The starting design was a nanobody against an ArsR/SmtB family transcription factor from an unclassified Rufibacter. All structures and binding outcomes described here were computed, and none was measured.

Target sequence: MDGSFARVANGLEMAGNAVRLKILFLLSEEQGLCVCDLSDILGVSVSAVSQHLRKMKDRSLIQSMKEGQTIYYSLSPEYGEVLRPFFQIVTESELAETV

Starting nanobody: QVQLQESGGGLVQAGGSLRLSCAASGSDISDKRVGWYRQAPGKQREFVAISGRRIIVYAGSVKGRFTISRDNAKNTVYLQMNSLEPEDTAVYYCNVRIDGERYWGQGTQVTVSA

Structure prediction before any mutation:
Amino acid sequence: MDGSFARVANGLEMAGNAVRLKILFLLSEEQGLCVCDLSDILGVSVSAVSQHLRKMKDRSLIQSMKEGQTIYYSLSPEYGEVLRPFFQIVTESELAETV
Amino acid sequence: QVQLQESGGGLVQAGGSLRLSCAASGSDISDKRVGWYRQAPGKQREFVAISGRRIIVYAGSVKGRFTISRDNAKNTVYLQMNSLEPEDTAVYYCNVRIDGERYWGQGTQVTVSA
Repeated sequence: MDGSFARVANGLEMAGNAVRLKILFLLSEEQGLCVCDLSDILGVSVSAVSQHLRKMKDRSLIQSMKEGQTIYYSLSPEYGEVLRPFFQIVTESELAETV
Repeated sequence: QVQLQESGGGLVQAGGSLRLSCAASGSDISDKRVGWYRQAPGKQREFVAISGRRIIVYAGSVKGRFTISRDNAKNTVYLQMNSLEPEDTAVYYCNVRIDGERYWGQGTQVTVSA
């Protein structure tokens, strides 16, 4: 069974949501971001960001690391390559737009 | 001990410009995530701009009018604010993230008169 097809399909499924795609893009550009960073940048509630992070972590797209009392997230290496072409066609100036 | 000092605030007429400075001591911030936030009386603190390692992001309300920049030799981050509006009136804070901790300055008042 070809695991690479399943991995790519999983990545595309999770990235097929605008908020999650913005989160994945930010994690591809920074070494680690917490929920509050993402909430601040995206203008999305902490609760909504947390739910998205949970889904992507359960699907292994992102990893977490605790530093002090704060949990930081980063993009899993294998998904960085899968999503790179899509990150190159988005406009980062739209990250904080609400309309 | 990491300390941040904002400066450059003041009173300005609508349409005017100000440049805020965030000078850091106690740690080099040249490769750190630095953000600008603001808080108007009776309102929640809101995001203005962030300079990360590879990206710069602006809040939609300030995009095109505000520019964040750095002078690493002075360990300082700037916020150039152009085309100011009365709605930009607030106390502006900078912060930096170092080793998983956020450090905040004391803030600088910006007042924009109609």

Numbering runs sequentially along each chain, without an antibody scheme. The binder's CDR2 lay against target Glu29, Glu30 and Ile41, and its framework Phe47 rested on target Asp40. Binder Arg33 in CDR1 and Arg102 in CDR3 both formed salt bridges with target Asp37.

## R33Y/R53K

Binder Arg33 paired with target Asp37 and hydrogen-bonded to the Gly32 backbone, while binder Arg53 bonded through its backbone to target Glu30. Given R33Y/R53K, the binder was predicted to bind about as well as before. The tyrosine packed on target Glu30 and Leu33, perhaps offsetting the lost polar contacts, and the lysine only grazed Glu29 and Glu30. The starting design was retained.

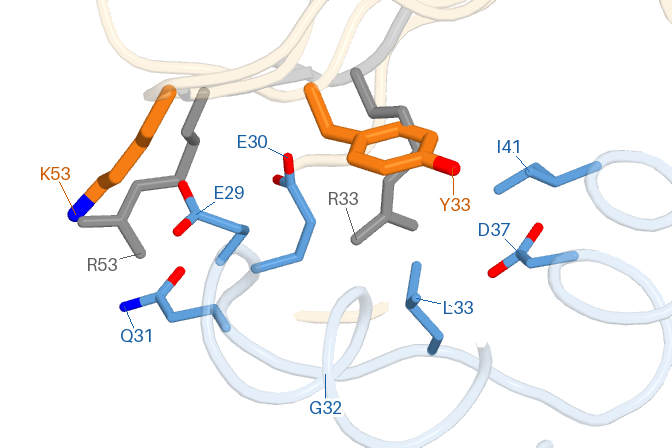
R33Y/R53K near target Glu29, Glu30, Leu33 and Asp37, with old side chains gray, new ones orange and target residues blue. The close-ups each come from a single predicted structure, whose polar contacts are dashed; the text counts only contacts that most of the models share.

## R97E/D99L

In CDR3, binder Arg97 packed on target Tyr72, and binder Asp99 had no lasting contact. The model indicated that R97E/D99L weakened the interface. The mutant could not be placed reliably and was dropped. A glutamate near target Asp37 may have been repelled, though the leucine could also have contributed.

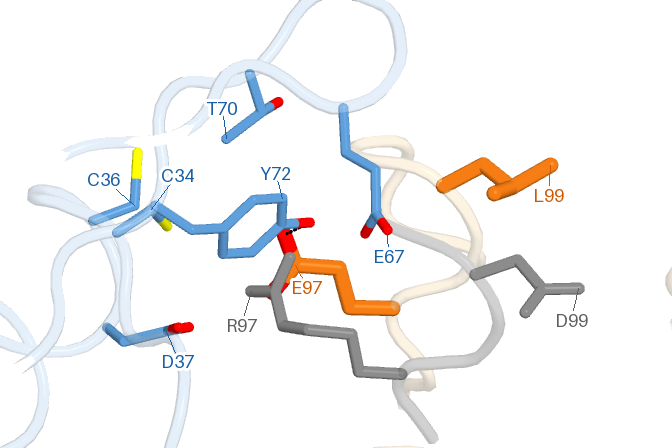
R97E/D99L near target Asp37, Glu67 and Tyr72.

## V57A/R97Q

Binder Val57 lay against target Ile41, and binder Arg97 against target Tyr72. The predicted effect of V57A/R97Q was a large increase in binding, making this the best design so far. The alanine still packed on Ile41, and the glutamine lightly touched target Asp37 and Tyr72. Binder Arg33 gained a salt bridge and Arg54 a backbone hydrogen bond, both with target Glu30, while binder Ile55 reached target Leu26. Smaller side chains may have let the binder settle closer, but neither change was tested alone.

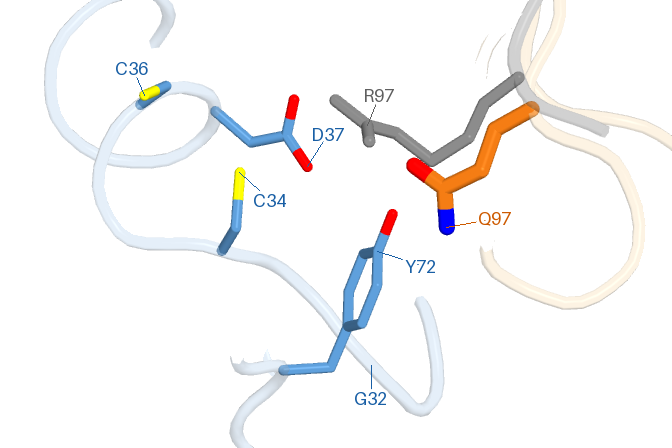
R97Q near target Asp37 and Tyr72.

## I50M/R54Q

Binder Ile50 packed on target Ile41. Binder Arg54 packed and formed a salt bridge with target Glu29, and its backbone bonded to Glu30. With I50M/R54Q, the binder was expected to bind less strongly, and the pair was discarded. Methionine kept the Ile41 contact, and glutamine kept all but the salt bridge, while binder Arg53 left target Gln31. The missing charge was a plausible cause, although the methionine could not be excluded.

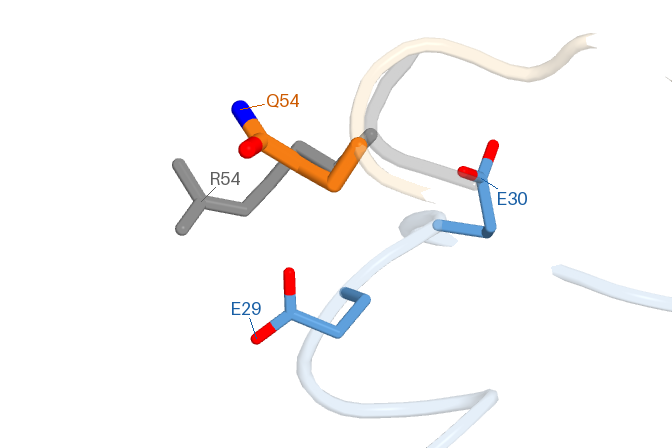
R54Q beside target Glu29 and Glu30.

## Y58L/D99N

Binder Tyr58 made no regular contact, and binder Asp99 just brushed target Glu67. Given Y58L/D99N, the binder was predicted to bind better, and this became the best design so far. The leucine likewise had no steady partner, the asparagine skimmed target Glu67 and Gly68, and binder Gly100 lost a backbone bond to target Tyr72. Removing a negative charge near Glu67 may have helped, but the contacts alone did not explain the gain.

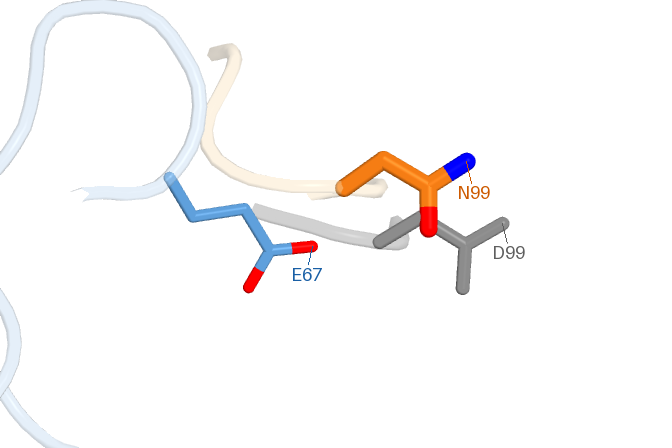
D99N beside target Glu67.

## R33K/R54I

Binder Arg33 now bridged target Glu30 and Asp37, bonded to the Gly32 backbone and packed on Leu33. Binder Arg54 paired with target Glu29. In the model, R33K/R54I greatly weakened the interface, and it was rejected. No dependable pose emerged. Lysine keeps the charge but cannot match arginine's spread of hydrogen bonds, and isoleucine has no charge, so either change could have been responsible.

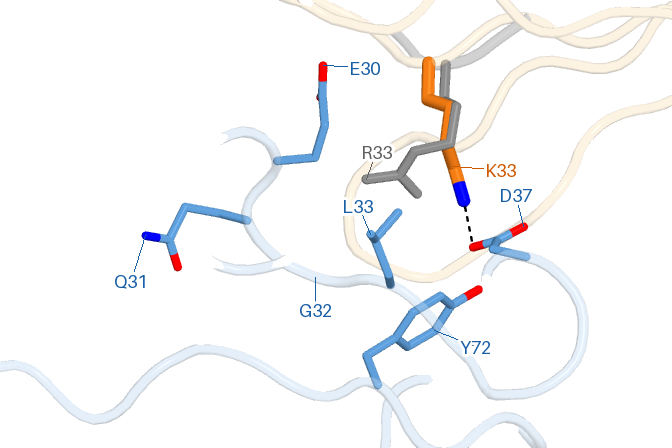
R33K near target Glu30, Gly32, Leu33 and Asp37.

## R54H

This change altered only binder Arg54, the partner of target Glu29. The computed effect of R54H was a decrease in binding, so arginine stayed. Histidine preserved the packing on Glu29 and the backbone bond to target Glu30, but not the salt bridge. Since histidine is shorter and mostly neutral, the result pointed to the value of a long, positive side chain here.

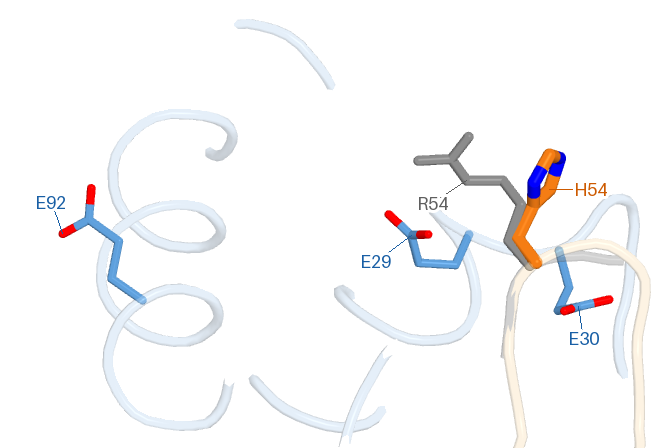
R54H near target Glu29, Glu30 and Glu92.

## I55P/L58S

Binder Ile55 packed on target Leu26, Glu29 and Glu30 and made a backbone bond to Glu30, whereas binder Leu58 had no stable contact. With I55P/L58S, the binder was expected to bind far less strongly. The mutant had no trustworthy pose and was set aside. Proline lacks an amide hydrogen and restricts the backbone, which may have disrupted this stretch of CDR2, though the serine's share was unknown.

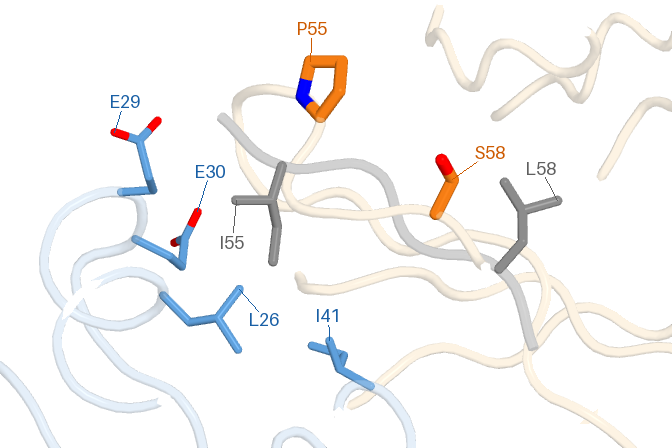
I55P/L58S near target Leu26, Glu29, Glu30 and Ile41.

## R102I

Binder Arg102 formed a salt bridge with target Asp37. Given R102I, the binder was predicted to bind much worse, and the change was not kept. Isoleucine found no steady partner. Binder Arg33 and Gln97 gained packing on target Asp37 and Tyr72 respectively, but lost their polar links to Glu30 and Asp37. The hydrogen bond from binder Tyr37 to target Asp40 also disappeared. Arg102 thus appeared to support a wider polar network.

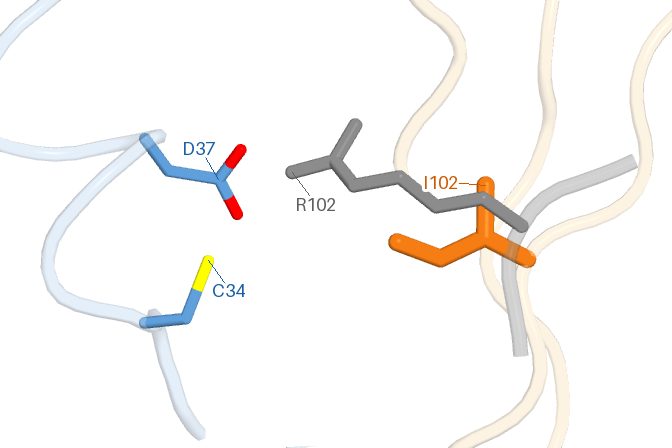
R102I near target Cys34 and Asp37.

## R54L/E101D

Binder Arg54 paired with target Glu29, while binder Glu101 lay at the fringe of target Gly68 and Gln69. The model showed R54L/E101D severely weakening the interface, and the pair was dropped. No reliable pose was found. Leucine cannot form a salt bridge, in keeping with earlier losses at position 54, but the shorter acid at 101 may have added to the effect.

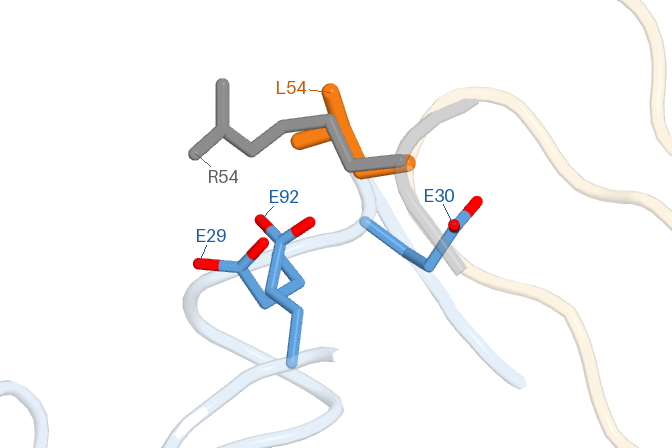
R54L laid onto the earlier design's pose, near target Glu29, Glu30 and Glu92.

## R54H/N99H

Binder Arg54 held target Glu29, and binder Asn99 lightly touched target Glu67 and Gly68. The predicted effect of R54H/N99H was a decrease in binding, and neither change was adopted. His54 again kept its packing and backbone bond without the salt bridge, and His99 only grazed Glu67. The outcome resembled that of R54H alone, suggesting that the second histidine offered no rescue.

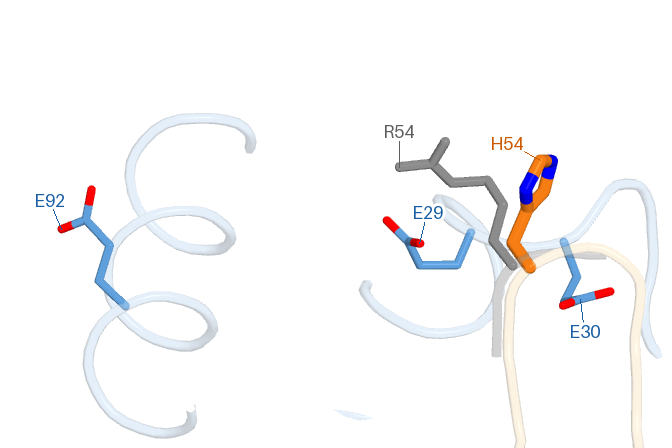
R54H near target Glu29, Glu30 and Glu92.

## G100S

The backbone of binder Gly100 hydrogen-bonded to target Thr70. With G100S, the binder was expected to bind less strongly, so glycine remained. The serine packed on target Glu67 instead, and the pose shifted, breaking the bonds from binder Tyr37 and Gln97 to target Asp40 and Asp37. Even a small side chain seemed to disturb the loop's fit against Thr70.

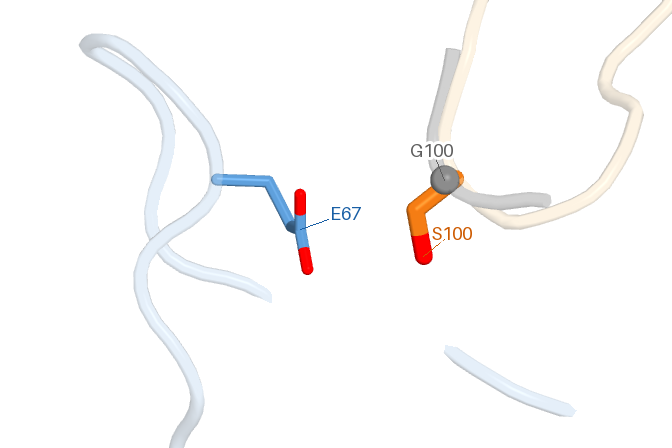
G100S beside target Glu67, with the old binder laid onto the new pose.

## G100I

A bulkier residue replaced binder Gly100, the backbone partner of target Thr70. Given G100I, the binder was predicted to bind far worse, and the mutant was rejected. Isoleucine packed on target Met65 and Glu67, and the binder shifted. Its Arg33 gained a bond to the target Gln31 backbone, but its Arg53 left that residue, and the same two hydrogen bonds broke as with serine. The added packing apparently could not repay the displacement.

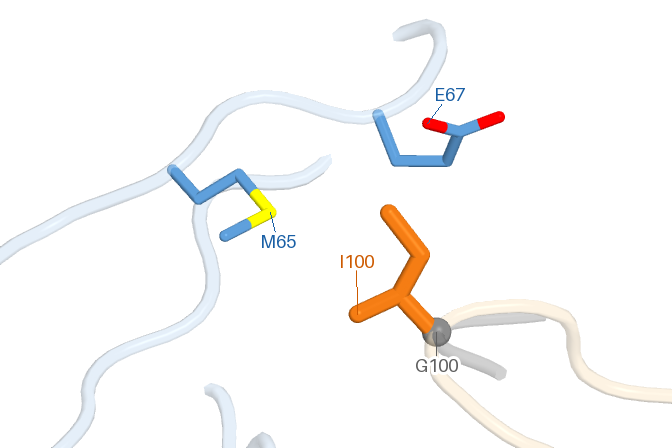
G100I beside target Met65 and Glu67, with the old binder laid onto the new pose.

## R33F/G100D

Binder Arg33 linked target Glu30 and Asp37, and binder Gly100 bonded to target Thr70. According to the model, R33F/G100D greatly weakened the interface. The mutant lacked a credible pose and was discarded. Phenylalanine cannot form salt bridges, and aspartate would bring negative charge near target Glu67, so both were plausible causes.

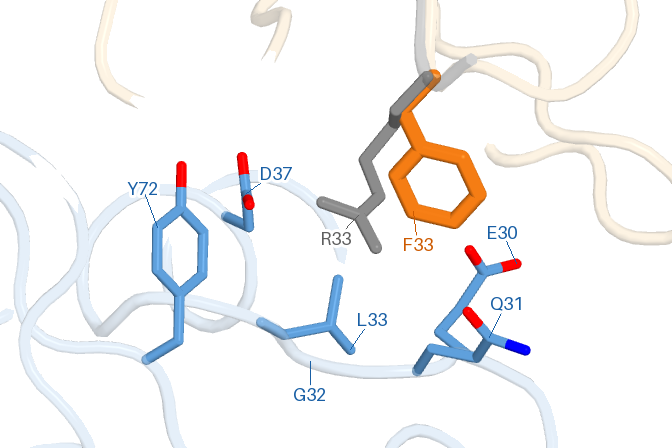
R33F laid onto the earlier design's pose, near target Glu30, Gly32, Leu33 and Asp37.

## G52R

Binder Gly52 made only slight contact with target Glu30. The computed effect of G52R was a large decrease in binding, and glycine was retained. The mutant could not be positioned with confidence. Although the nearby acids might seem to invite arginine, this position probably lacked the room or needed glycine's flexibility.

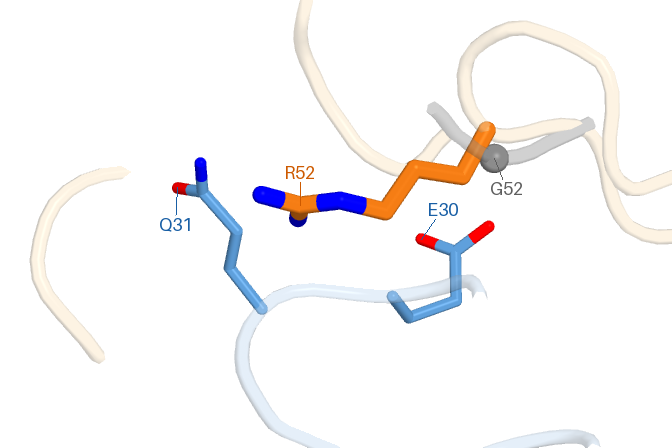
G52R laid onto the earlier design's pose, near target Glu30 and Gln31.

## G100K/R102Y

Binder Gly100 bonded to target Thr70, and binder Arg102 paired with target Asp37. With G100K/R102Y, the binder was expected to bind less strongly, and the pair was not kept. Lysine formed a salt bridge with target Glu67, and tyrosine hydrogen-bonded to Asp37. Binder Arg33 and Gln97 gained bonds to the target backbone, but binder Tyr37 and Gln97 lost those to target Asp40 and Asp37. The new polar contacts seemed to compensate only in part.

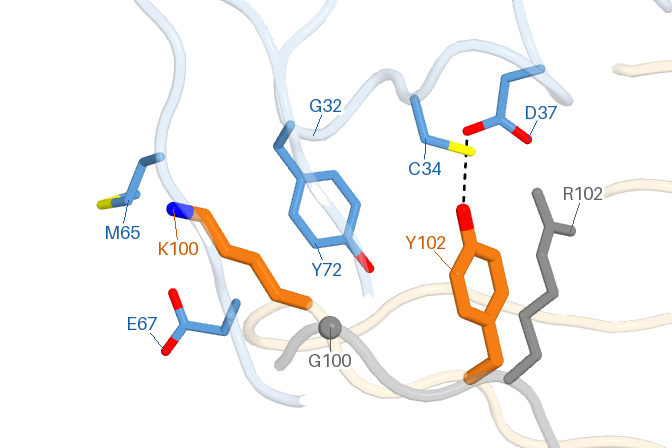
G100K/R102Y near target Asp37, Met65, Glu67 and Tyr72.

## G52R/R53K

Binder Gly52 brushed target Glu30, while binder Arg53 made a backbone bond to it and packed on target Gln31. Given G52R/R53K, the binder was predicted to bind much worse, and the mutant was dropped. Its pose was unresolved. G52R alone had done the same, so crowding at position 52 could have been enough.

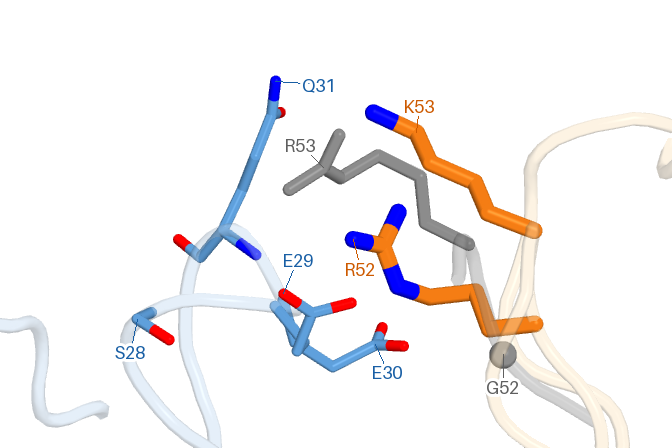
G52R/R53K laid onto the earlier design's pose, near target Glu29, Glu30 and Gln31.

## I56R

Binder Ile56 had no consistent contact with the target. The model indicated that I56R strengthened the interface, making it the best design so far. The arginine only glanced against target Val99, too little to explain the gain. Extra positive charge may have favored this acidic surface from a distance.

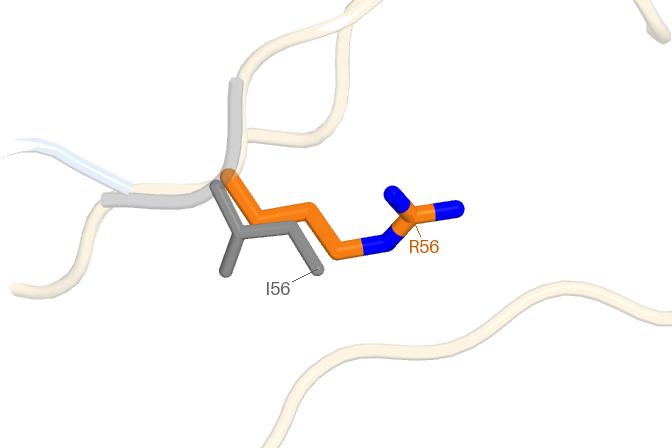
I56R, with no target residue close enough to be drawn.

## R33S/I55V

Binder Arg33 bridged target Glu30 and Asp37, and binder Ile55 packed on target Leu26, Glu29 and Glu30. The predicted effect of R33S/I55V was a large decrease in binding, and the pair was rejected. No convincing pose remained. Serine could not span the two acids, and valine offered less packing surface, but their effects could not be separated.

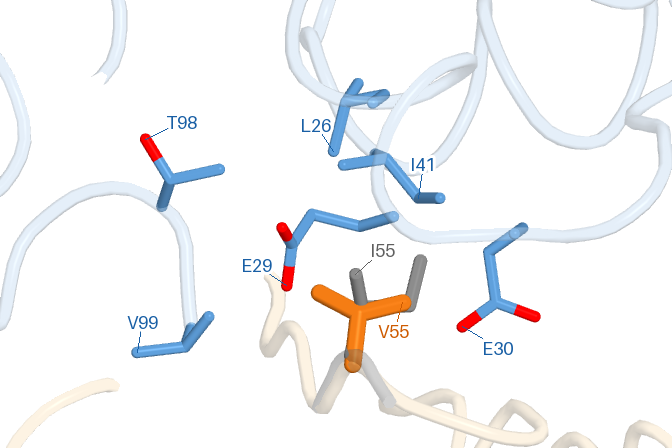
I55V laid onto the earlier design's pose, near target Leu26, Glu29, Glu30 and Ile41.

## What the target favored

The best design overall carried I56R/V57A/Y58L/R97Q/D99N. It had a confidently modelled interface and was predicted to bind far better than the start.

Final nanobody: QVQLQESGGGLVQAGGSLRLSCAASGSDISDKRVGWYRQAPGKQREFVAISGRRIRALAGSVKGRFTISRDNAKNTVYLQMNSLEPEDTAVYYCNVQINGERYWGQGTQVTVSA

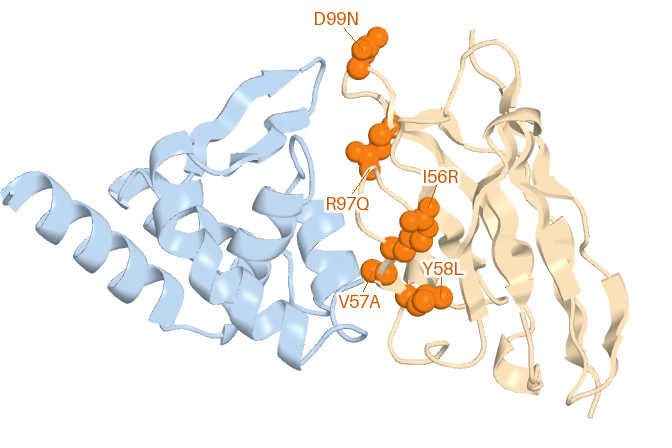
The final complex, with the target pale blue, the binder pale orange and side chains that differ from the start as orange spheres.

The predictions favored long, positive side chains facing the target's acids: binder Arg54 at Glu29, Arg102 at Asp37, and Arg33 between Glu30 and Asp37. The case for Arg33 was less certain, since it was never changed alone and a tyrosine mutant had matched the starting design. Binder Lys63 added a salt bridge to target Glu97.

Around these charges, the preferred design used neutral hydrogen-bonding groups, with binder Gln97 at target Asp37 and Tyr72, and binder Tyr37 beside Phe47 at target Asp40. Binder Ile50 and the small Ala57 covered target Ile41, and binder Ile55 met target Leu26. The backbone of binder residues 53 to 55 bonded to target Glu30.

The predictions favored keeping glycine at binder positions 52 and 100, where every side chain tried went with weaker modelled binding, even a positive one. They argued against removing the charge at 54 or 102 and, more tentatively, against proline at 55 or acids at 97, 99 and 100.